Substitutions in a nanobody modelled against Ambispora leptoticha 145_t:CDS:1

The target is 145_t:CDS:1, a protein from the fungus Ambispora leptoticha, and the sequence used may be one domain of it. The site spans a short helix, strands and neighbouring loops. Every structure and binding outcome described here is a computational prediction, not a measurement.

Target sequence: MSDDEDERVTTYSILGGCSLAPALAAGSIMSAPRIFSDMAVMKRRRPVSSAPRWRVYGNGLNLEGYCQNSSCEAYNQSRVIIPLGYRDFRFNIDSYLCKCPLCGSRVREETCGFCNAEYKYSGFQAINDDAKEVNSSWQDAPDGFYTTFDDGHNHFVKWFQLKIEVRRR

Starting nanobody, numbered sequentially rather than by an antibody scheme: QVQLVESGGGLVQAGGSLRLSCAASGYTSSIIEMGWYRQAPGKERELVAGIVVSTGITYYADSVKGRFTISRDNAKNTVYLQMNSLKPEDTAVYYCAALRGGDYRTEYWGQGTQVTVSS

Folding the sequences together gives this model.
Amino acid sequence: MSDDEDERVTTYSILGGCSLAPALAAGSIMSAPRIFSDMAVMKRRRPVSSAPRWRVYGNGLNLEGYCQNSSCEAYNQSRVIIPLGYRDFRFNIDSYLCKCPLCGSRVREETCGFCNAEYKYSGFQAINDDAKEVNSSWQDAPDGFYTTFDDGHNHFVKWFQLKIEVRRR
Amino acid sequence: QVQLVESGGGLVQAGGSLRLSCAASGYTSSIIEMGWYRQAPGKERELVAGIVVSTGITYYADSVKGRFTISRDNAKNTVYLQMNSLKPEDTAVYYCAALRGGDYRTEYWGQGTQVTVSS
Repeated sequence: MSDDEDERVTTYSILGGCSLAPALAAGSIMSAPRIFSDMAVMKRRRPVSSAPRWRVYGNGLNLEGYCQNSSCEAYNQSRVIIPLGYRDFRFNIDSYLCKCPLCGSRVREETCGFCNAEYKYSGFQAINDDAKEVNSSWQDAPDGFYTTFDDGHNHFVKWFQLKIEVRRR
Repeated sequence: QVQLVESGGGLVQAGGSLRLSCAASGYTSSIIEMGWYRQAPGKERELVAGIVVSTGITYYADSVKGRFTISRDNAKNTVYLQMNSLKPEDTAVYYCAALRGGDYRTEYWGQGTQVTVSS
């Protein structure tokens, strides 16, 4: 960490989960539970000095998903990281913010990470024929680490009404 | 533009039942979810129940699960909340909400209907 108070350059290399490319980002009116990390098992990773230029995270909330633009350098690579800073994120209405940092194409976010922030999440997870209300306590994401929920064995669930709240430490 | 109109609120004794209705009008073909929220005095507005239009999947807050049932009449663009075994803590203004899908998602809200449960 240098003297950059609001941004941090970091390298993150990971084998992504086995997810199919989403449908075209624009124009879909089909409502479906969103497939996203269950955010249950946290892992902290240290930054590295060398990483693809689409693997740069910042303080606060970072969303991750695969770029589906076949002309983009990140296509068929690892997930891009979309830094959003210190802001709340409601999946029903804020997904338009998730755009590839290289090409600007819409990205369907499927997991997230935090740095130098406190966060909590709430919503409803689909379980078989039922739905479970989830409401976390405030969790700590310390400076100097990327706090994520992807340990190489992605644990995706269907969410209804998922909200992520973020604040400064 | 979508307009939502709630009805069916009122005063009821504890243990009683009410059925709320929410009629949607305007450009309703783009609505992908509908739901009910409530706000009691001095509390934040909270989700009570929701329904996904395309699949009919429903979900409920833990505080109402087993007592409340959300349903939708596809032909009439109307969503209902059947509220059974009402408790004084269910007293609130109940709001209907609709989520419009597409590239830019928008929420629409009704004006609310008062539900009061007396002991």

Initially, the binder's CDR2 and framework lie against target Phe124, Phe160 and Gln161, while CDR3 meets target Arg90, Asn92, Ile93 and Tyr96. Each candidate is made from and compared with the incumbent, the best design so far. All substitutions are in the binder.

The first candidate changes valine 52 to asparagine and threonine 58 to aspartate in CDR2, and glycine 102 to alanine and aspartate 103 to glutamine in CDR3. Val52 packs against target Phe160, while the others make marginal contact at most. It underperforms badly in silico, with no reliable pose. A polar amide may suit the phenyl ring poorly, but the substitutions cannot be separated.

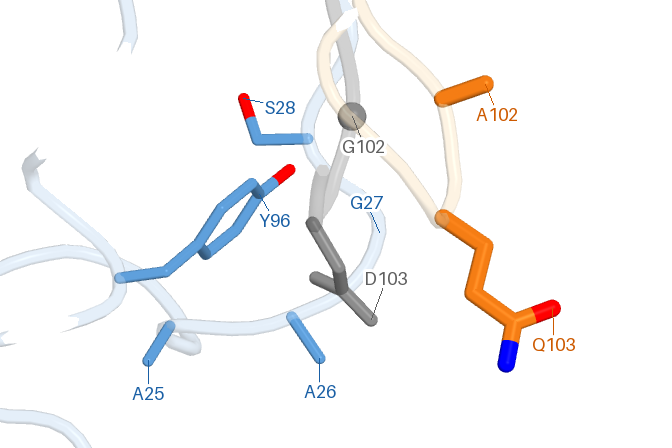
Aspartate 103 to glutamine and glycine 102 to alanine near target Ser28 and Tyr96, with old side chains gray, new ones orange and target residues blue. These views use one predicted model apiece and draw its polar contacts as dashes; only those that persist from model to model count as bonds in the text.

Next, glutamate 107 to glutamine alters a CDR3 residue that forms a salt bridge with target Arg90 and rests on Ile93. Predicted binding is greatly reduced, and the complex becomes uncertain. Glutamine keeps the shape but not the charge, so this incumbent probably relies on the ion pair.

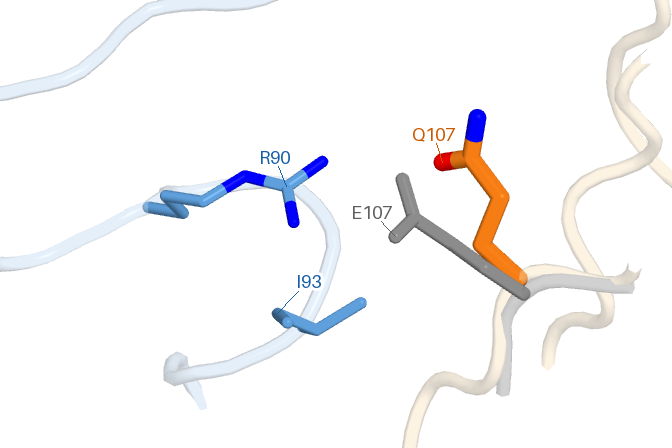
Glutamate 107 to glutamine beside target Arg90 and Ile93.

Tyrosine 104 to leucine replaces the CDR3 ring lying against target Tyr96. The candidate is far inferior by the score and cannot be placed with confidence. Hydrophobicity alone seems insufficient here, as leucine offers neither a flat aromatic face nor a hydroxyl.

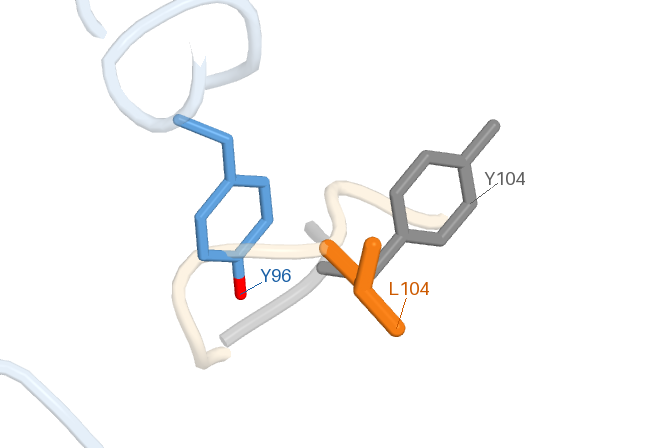
Tyrosine 104 to leucine beside target Tyr96.

Serine 54 to glutamate affects a CDR2 residue that only grazes target Ser31. This candidate comes out ahead in the prediction and becomes the incumbent. Glu54 has no persistent target partner, so its contacts do not explain the gain.

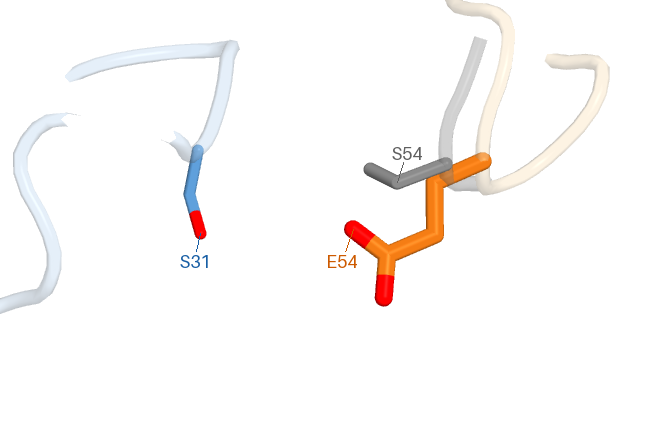
Serine 54 to glutamate near target Ser31.

Glycine 102 to leucine is then paired with tyrosine 104 to methionine. The glycine brushes target Met30, and the tyrosine packs against target Tyr96. The pair underperforms heavily in silico, leaving the binding mode unresolved. Loss of the ring is again a plausible cause, though replacing glycine may also restrict the loop.

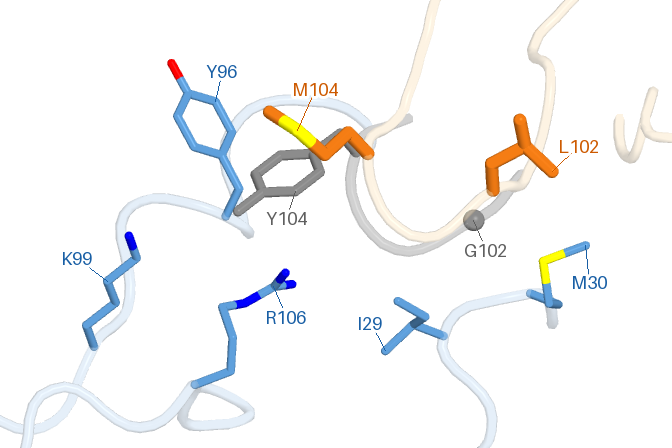
Tyrosine 104 to methionine and glycine 102 to leucine near target Met30 and Tyr96.

Another candidate combines tyrosine 59 to glutamate, glycine 102 to arginine, tyrosine 104 to glutamine and glutamate 107 to aspartate. Tyr59, in CDR2, packs against target Phe124, Phe160 and Gln161 and hydrogen bonds to that glutamine. The other residues meet target Met30, Tyr96, Arg90 and Ile93 as before. Predicted binding is sharply reduced, and no dependable pose emerges. Removing aromatic packing in both loops while shortening the salt-bridging side chain probably costs too much.

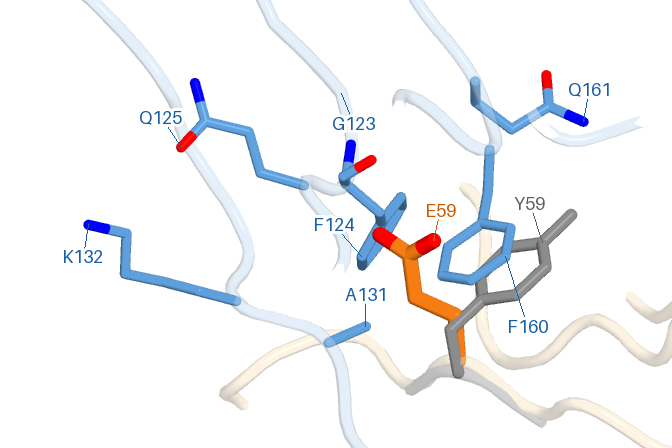
Tyrosine 59 to glutamate among target Phe124, Phe160 and Gln161.

Arginine 105 to tryptophan changes a CDR3 residue that hydrogen bonds to the backbone of target Ile29 and Ser31 and packs on Asn92, while lying near the like charge of Arg34. The candidate falls far behind in the prediction, without a convincing complex. Although the like charge is gone, a bulky, rigid indole may not fit where the flexible arginine does.

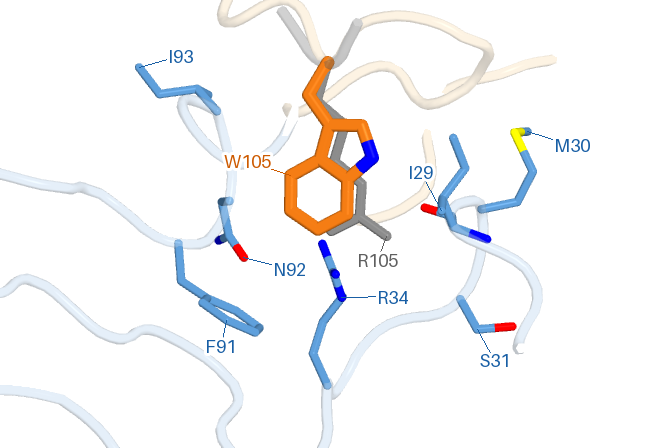
Arginine 105 to tryptophan near target Ile29, Ser31, Arg34 and Asn92.

Tyrosine 59 to phenylalanine removes only the hydroxyl from the ring that contacts target Phe124, Phe160 and Gln161. The result is markedly inferior by the score, and its pose is uncertain. The hydroxyl therefore appears to matter in this incumbent, probably through its hydrogen bond to target Gln161.

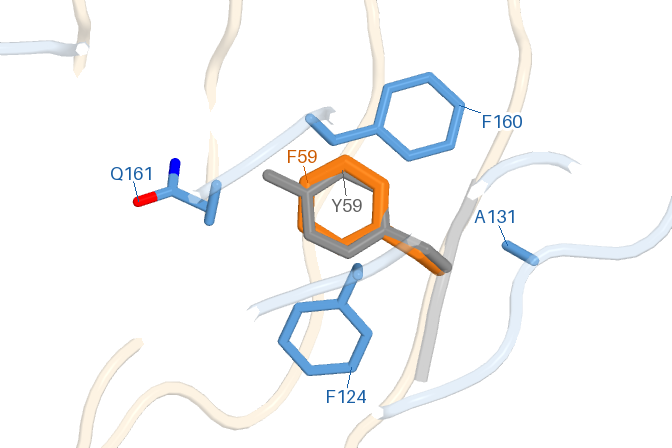
Tyrosine 59 to phenylalanine beside target Phe124, Phe160 and Gln161.

Aspartate 103 to glycine accompanies tyrosine 104 to arginine. Asp103 now has a backbone hydrogen bond with target Arg106, and Tyr104 still rests on target Tyr96. Predicted binding is much reduced, with no trustworthy placement. Besides losing the ring, the loop trades a negative charge for a positive one near target Lys99 and Arg106, which may repel it.

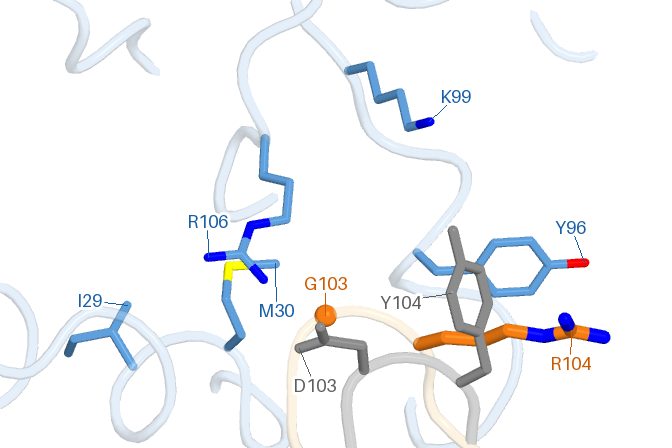
Aspartate 103 to glycine and tyrosine 104 to arginine near target Tyr96, Lys99 and Arg106.

Isoleucine 57 to phenylalanine, at a CDR2 residue touching target Phe160, comes with aspartate 103 to glutamate, at the backbone contact with target Arg106. The candidate outperforms the incumbent in silico and replaces it. Phe57 keeps the contact with target Phe160 and also reaches Asp129, Asp130 and Ala131, while Glu103 preserves the backbone bond. The broader packing is the likely benefit, although neither substitution is tested alone.

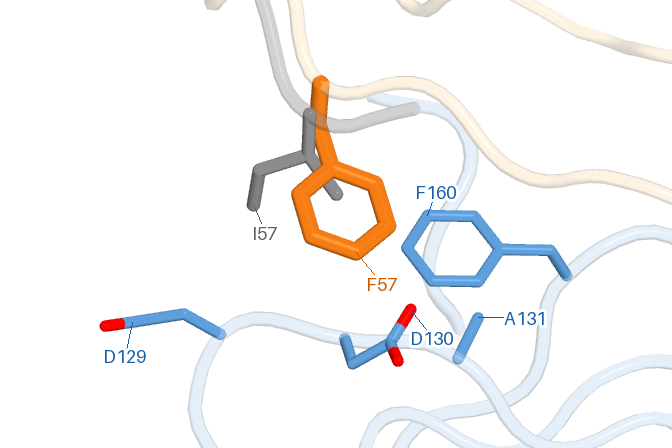
Isoleucine 57 to phenylalanine with target Asp129, Asp130, Ala131 and Phe160.

The next candidate carries isoleucine 32 to valine, glutamate 54 to glycine, phenylalanine 57 to isoleucine and arginine 105 to tyrosine. Ile32, in CDR1, skims target Met30, Glu54 has no steady partner, Phe57 covers the patch just described, and Arg105 contacts target Ile29 and Asn92. It comes out far behind in the prediction and finds no secure pose. The smaller residue at 57 and another large ring at 105 may both contribute.

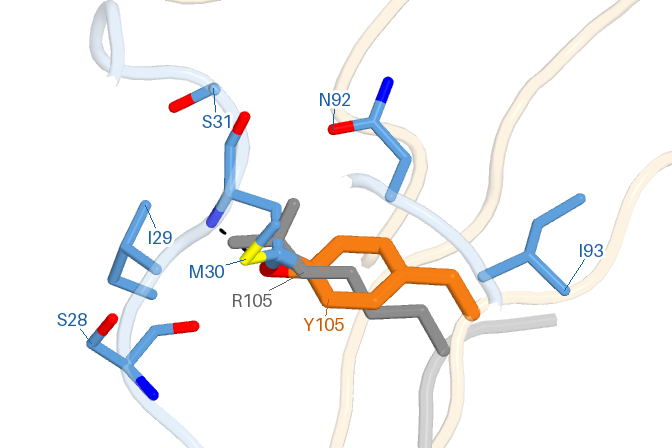
Arginine 105 to tyrosine near target Ile29, Ser31 and Asn92.

Phenylalanine 57 to isoleucine recurs with leucine 99 to aspartate, glutamate 103 to proline and arginine 105 to valine. Leu99, in CDR3, packs on target Asn92, as does Arg105. Phe57 lies against target Phe160 and the patch beside it, and Glu103 has the backbone bond with target Arg106. The set is far inferior by the score, with an unreliable pose. Proline may distort CDR3 while isoleucine gives up packing, but no single cause is isolated.

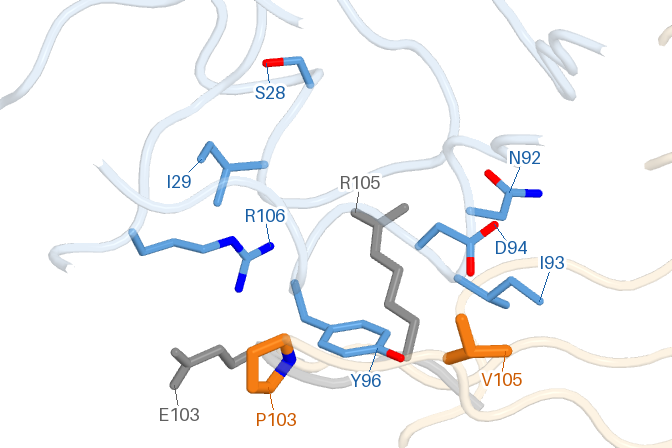
Arginine 105 to valine and glutamate 103 to proline near target Asn92, Ile93 and Arg106.

Another set joins leucine 99 to aspartate and arginine 105 to valine with glycine 101 to glutamate and glutamate 107 to glutamine. Leu99 and Arg105 meet target Asn92, Gly101 has no lasting contact, and Glu107 pairs with target Arg90. Predicted binding is improved, and this becomes the incumbent. Asp99 hydrogen bonds to target Gln161, Val105 packs on target Asn92, and Gln107 hydrogen bonds to target Arg90 while resting on Ile93. Glu101 has no steady partner. Elsewhere, binder Glu33 gains a salt bridge with target Arg34, and binder Tyr59 loses its bond to target Gln161. Removing the binder arginine from beside target Arg34 may help. Glutamine 107 was harmful alone, so its effect apparently depends on its neighbours.

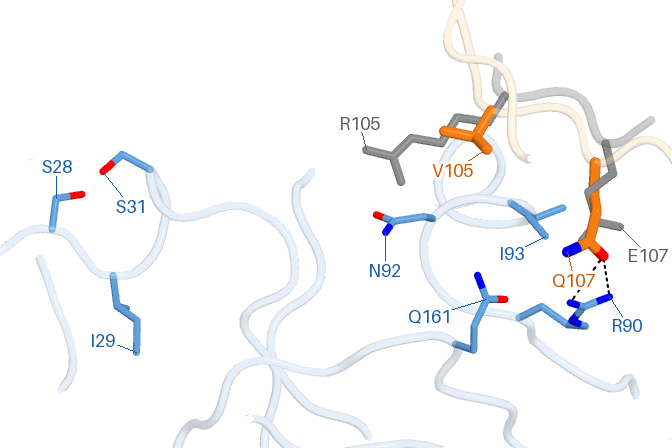
Arginine 105 to valine and glutamate 107 to glutamine with target Arg90, Asn92 and Ile93.

Glutamate 33 to glutamine and glutamate 101 to glutamine follow. Glu33, in CDR1, has that salt bridge and a hydrogen bond to target Gln161, whereas Glu101 lacks a partner. The candidate is superior by the score and is carried forward. Gln33 packs on target Ala32 and hydrogen bonds to the backbone of Phe160, and Gln101 settles against target Met30. Binder Tyr59 regains its bond to target Gln161, while binder Tyr37 and Asp99 lose theirs. Neutral amides may be cheaper to bury than carboxylates, and unlike them can donate hydrogen bonds.

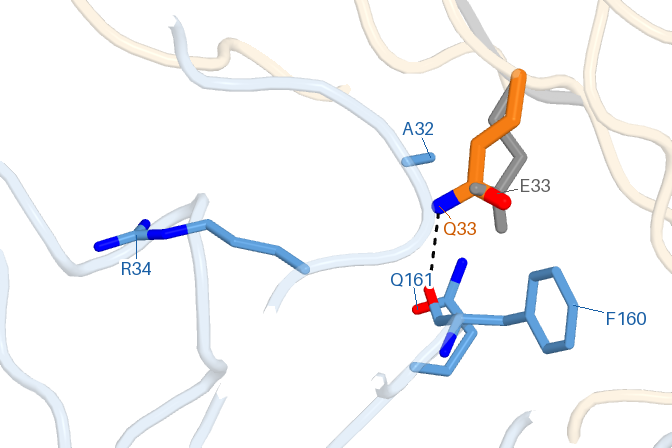
Glutamate 33 to glutamine with target Ala32, Arg34, Phe160 and Gln161.

Phenylalanine 57 to isoleucine and tyrosine 59 to phenylalanine are then combined with aspartate 99 to glutamate and tyrosine 104 to asparagine. The CDR2 rings flank target Phe160, and Asp99 lightly touches target Ile93 and Gln161. Tyr104 now packs on target Ser95, Tyr96 and Arg106 and hydrogen bonds to Lys99. The candidate underperforms substantially in silico. Ile57 retains only target Phe160, Phe59 packs without its hydrogen bond, and Asn104 keeps target Tyr96 but loses Ser95 and Lys99. Binder Glu103 also loses its backbone bond. New hydrogen bonds, from Glu99 to target Gln161 and Asn104 to target Arg106, seemingly cannot offset these losses.

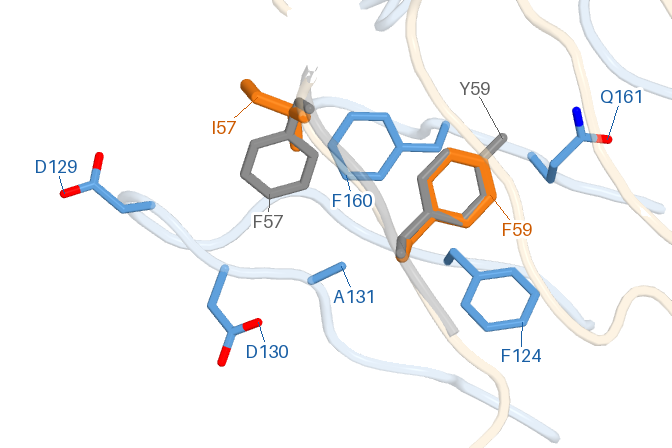
Tyrosine 59 to phenylalanine and phenylalanine 57 to isoleucine with target Phe124, Ala131, Phe160 and Gln161.

Valine 52 to proline, at the contact with target Phe160, is paired with aspartate 99 to leucine, at the edge of target Ile93 and Gln161. Predicted binding is strongly reduced, and the pose is in doubt. Proline may disturb the CDR2 backbone, or leucine may no longer suit the altered CDR3.

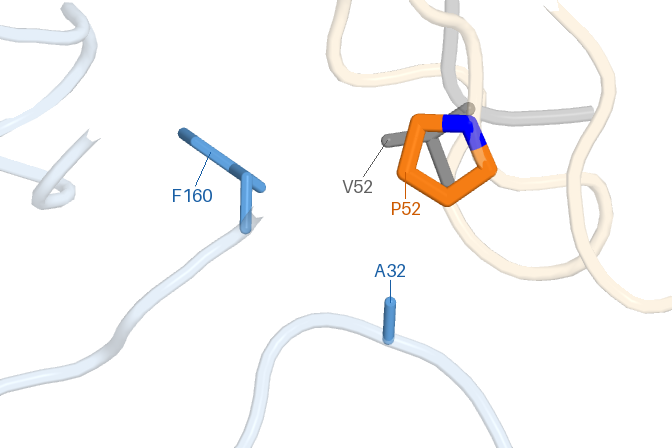
Valine 52 to proline near target Ala32 and Phe160.

Valine 105 to arginine and glutamine 107 to glutamate restore starting residues. Val105 packs on target Asn92 and Ile93, and Gln107 on that same isoleucine. The candidate comes out far behind in the prediction. Glu107 recovers the salt bridge with target Arg90, and binder Asp99 gains packing and a hydrogen bond with target Asn92, but Arg105 has no stable contact. The valine's compact packing may be worth more here than the ion pair.

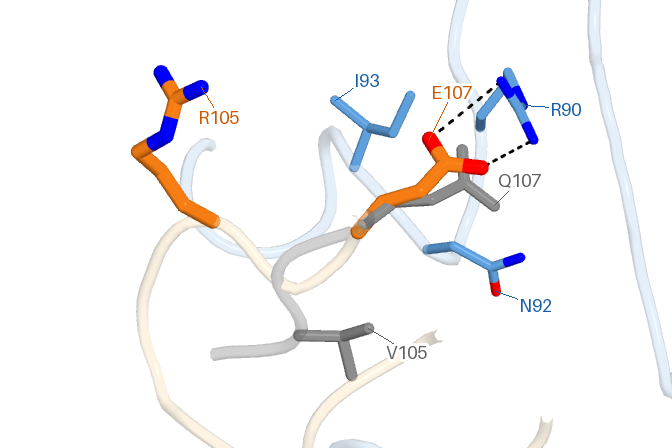
Valine 105 to arginine and glutamine 107 to glutamate with target Arg90, Asn92 and Ile93.

The best design overall is thus the candidate that introduced Gln33 and Gln101, which also carries Glu54, Phe57, Asp99, Glu103, Val105 and Gln107. It far outperforms the starting nanobody in silico, and its interface is predicted with confidence.

Final sequence: QVQLVESGGGLVQAGGSLRLSCAASGYTSSIIQMGWYRQAPGKERELVAGIVVETGFTYYADSVKGRFTISRDNAKNTVYLQMNSLKPEDTAVYYCAADRQGEYVTQYWGQGTQVTVSS

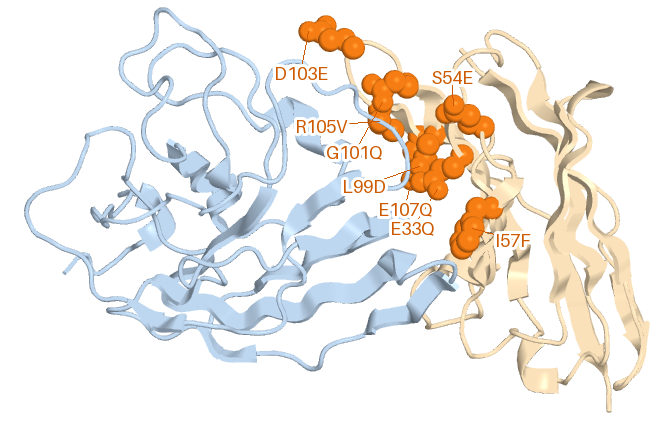
The final complex, with the target pale blue, the binder pale orange and side chains that differ from the start as orange spheres.

For this target, the predictions favor aromatic side chains at both ends of the interface. Binder Phe57 and Tyr59, supported by Val52 and framework Leu47, cover the surface around target Phe124 and Phe160, with the tyrosine hydroxyl available to target Gln161. Binder Tyr104 lies against target Tyr96 and reaches Lys99, next to an acidic residue at binder position 103. Between these anchors, the predictions favor neutral amides at binder positions 33 and 101, and compact Val105 with Gln107 over target Asn92 and Ile93, a pairing that succeeds alongside Asp99. Glutamate at 54 is also favored, for unclear reasons. They disfavor removing either tyrosine, placing a large ring at 105, or neutralizing 107 alone in the starting loop. Shrinking 57, replacing Val52 or Gly102, and putting proline or glycine at 103 also accompany large predicted losses, though only in combination with other substitutions.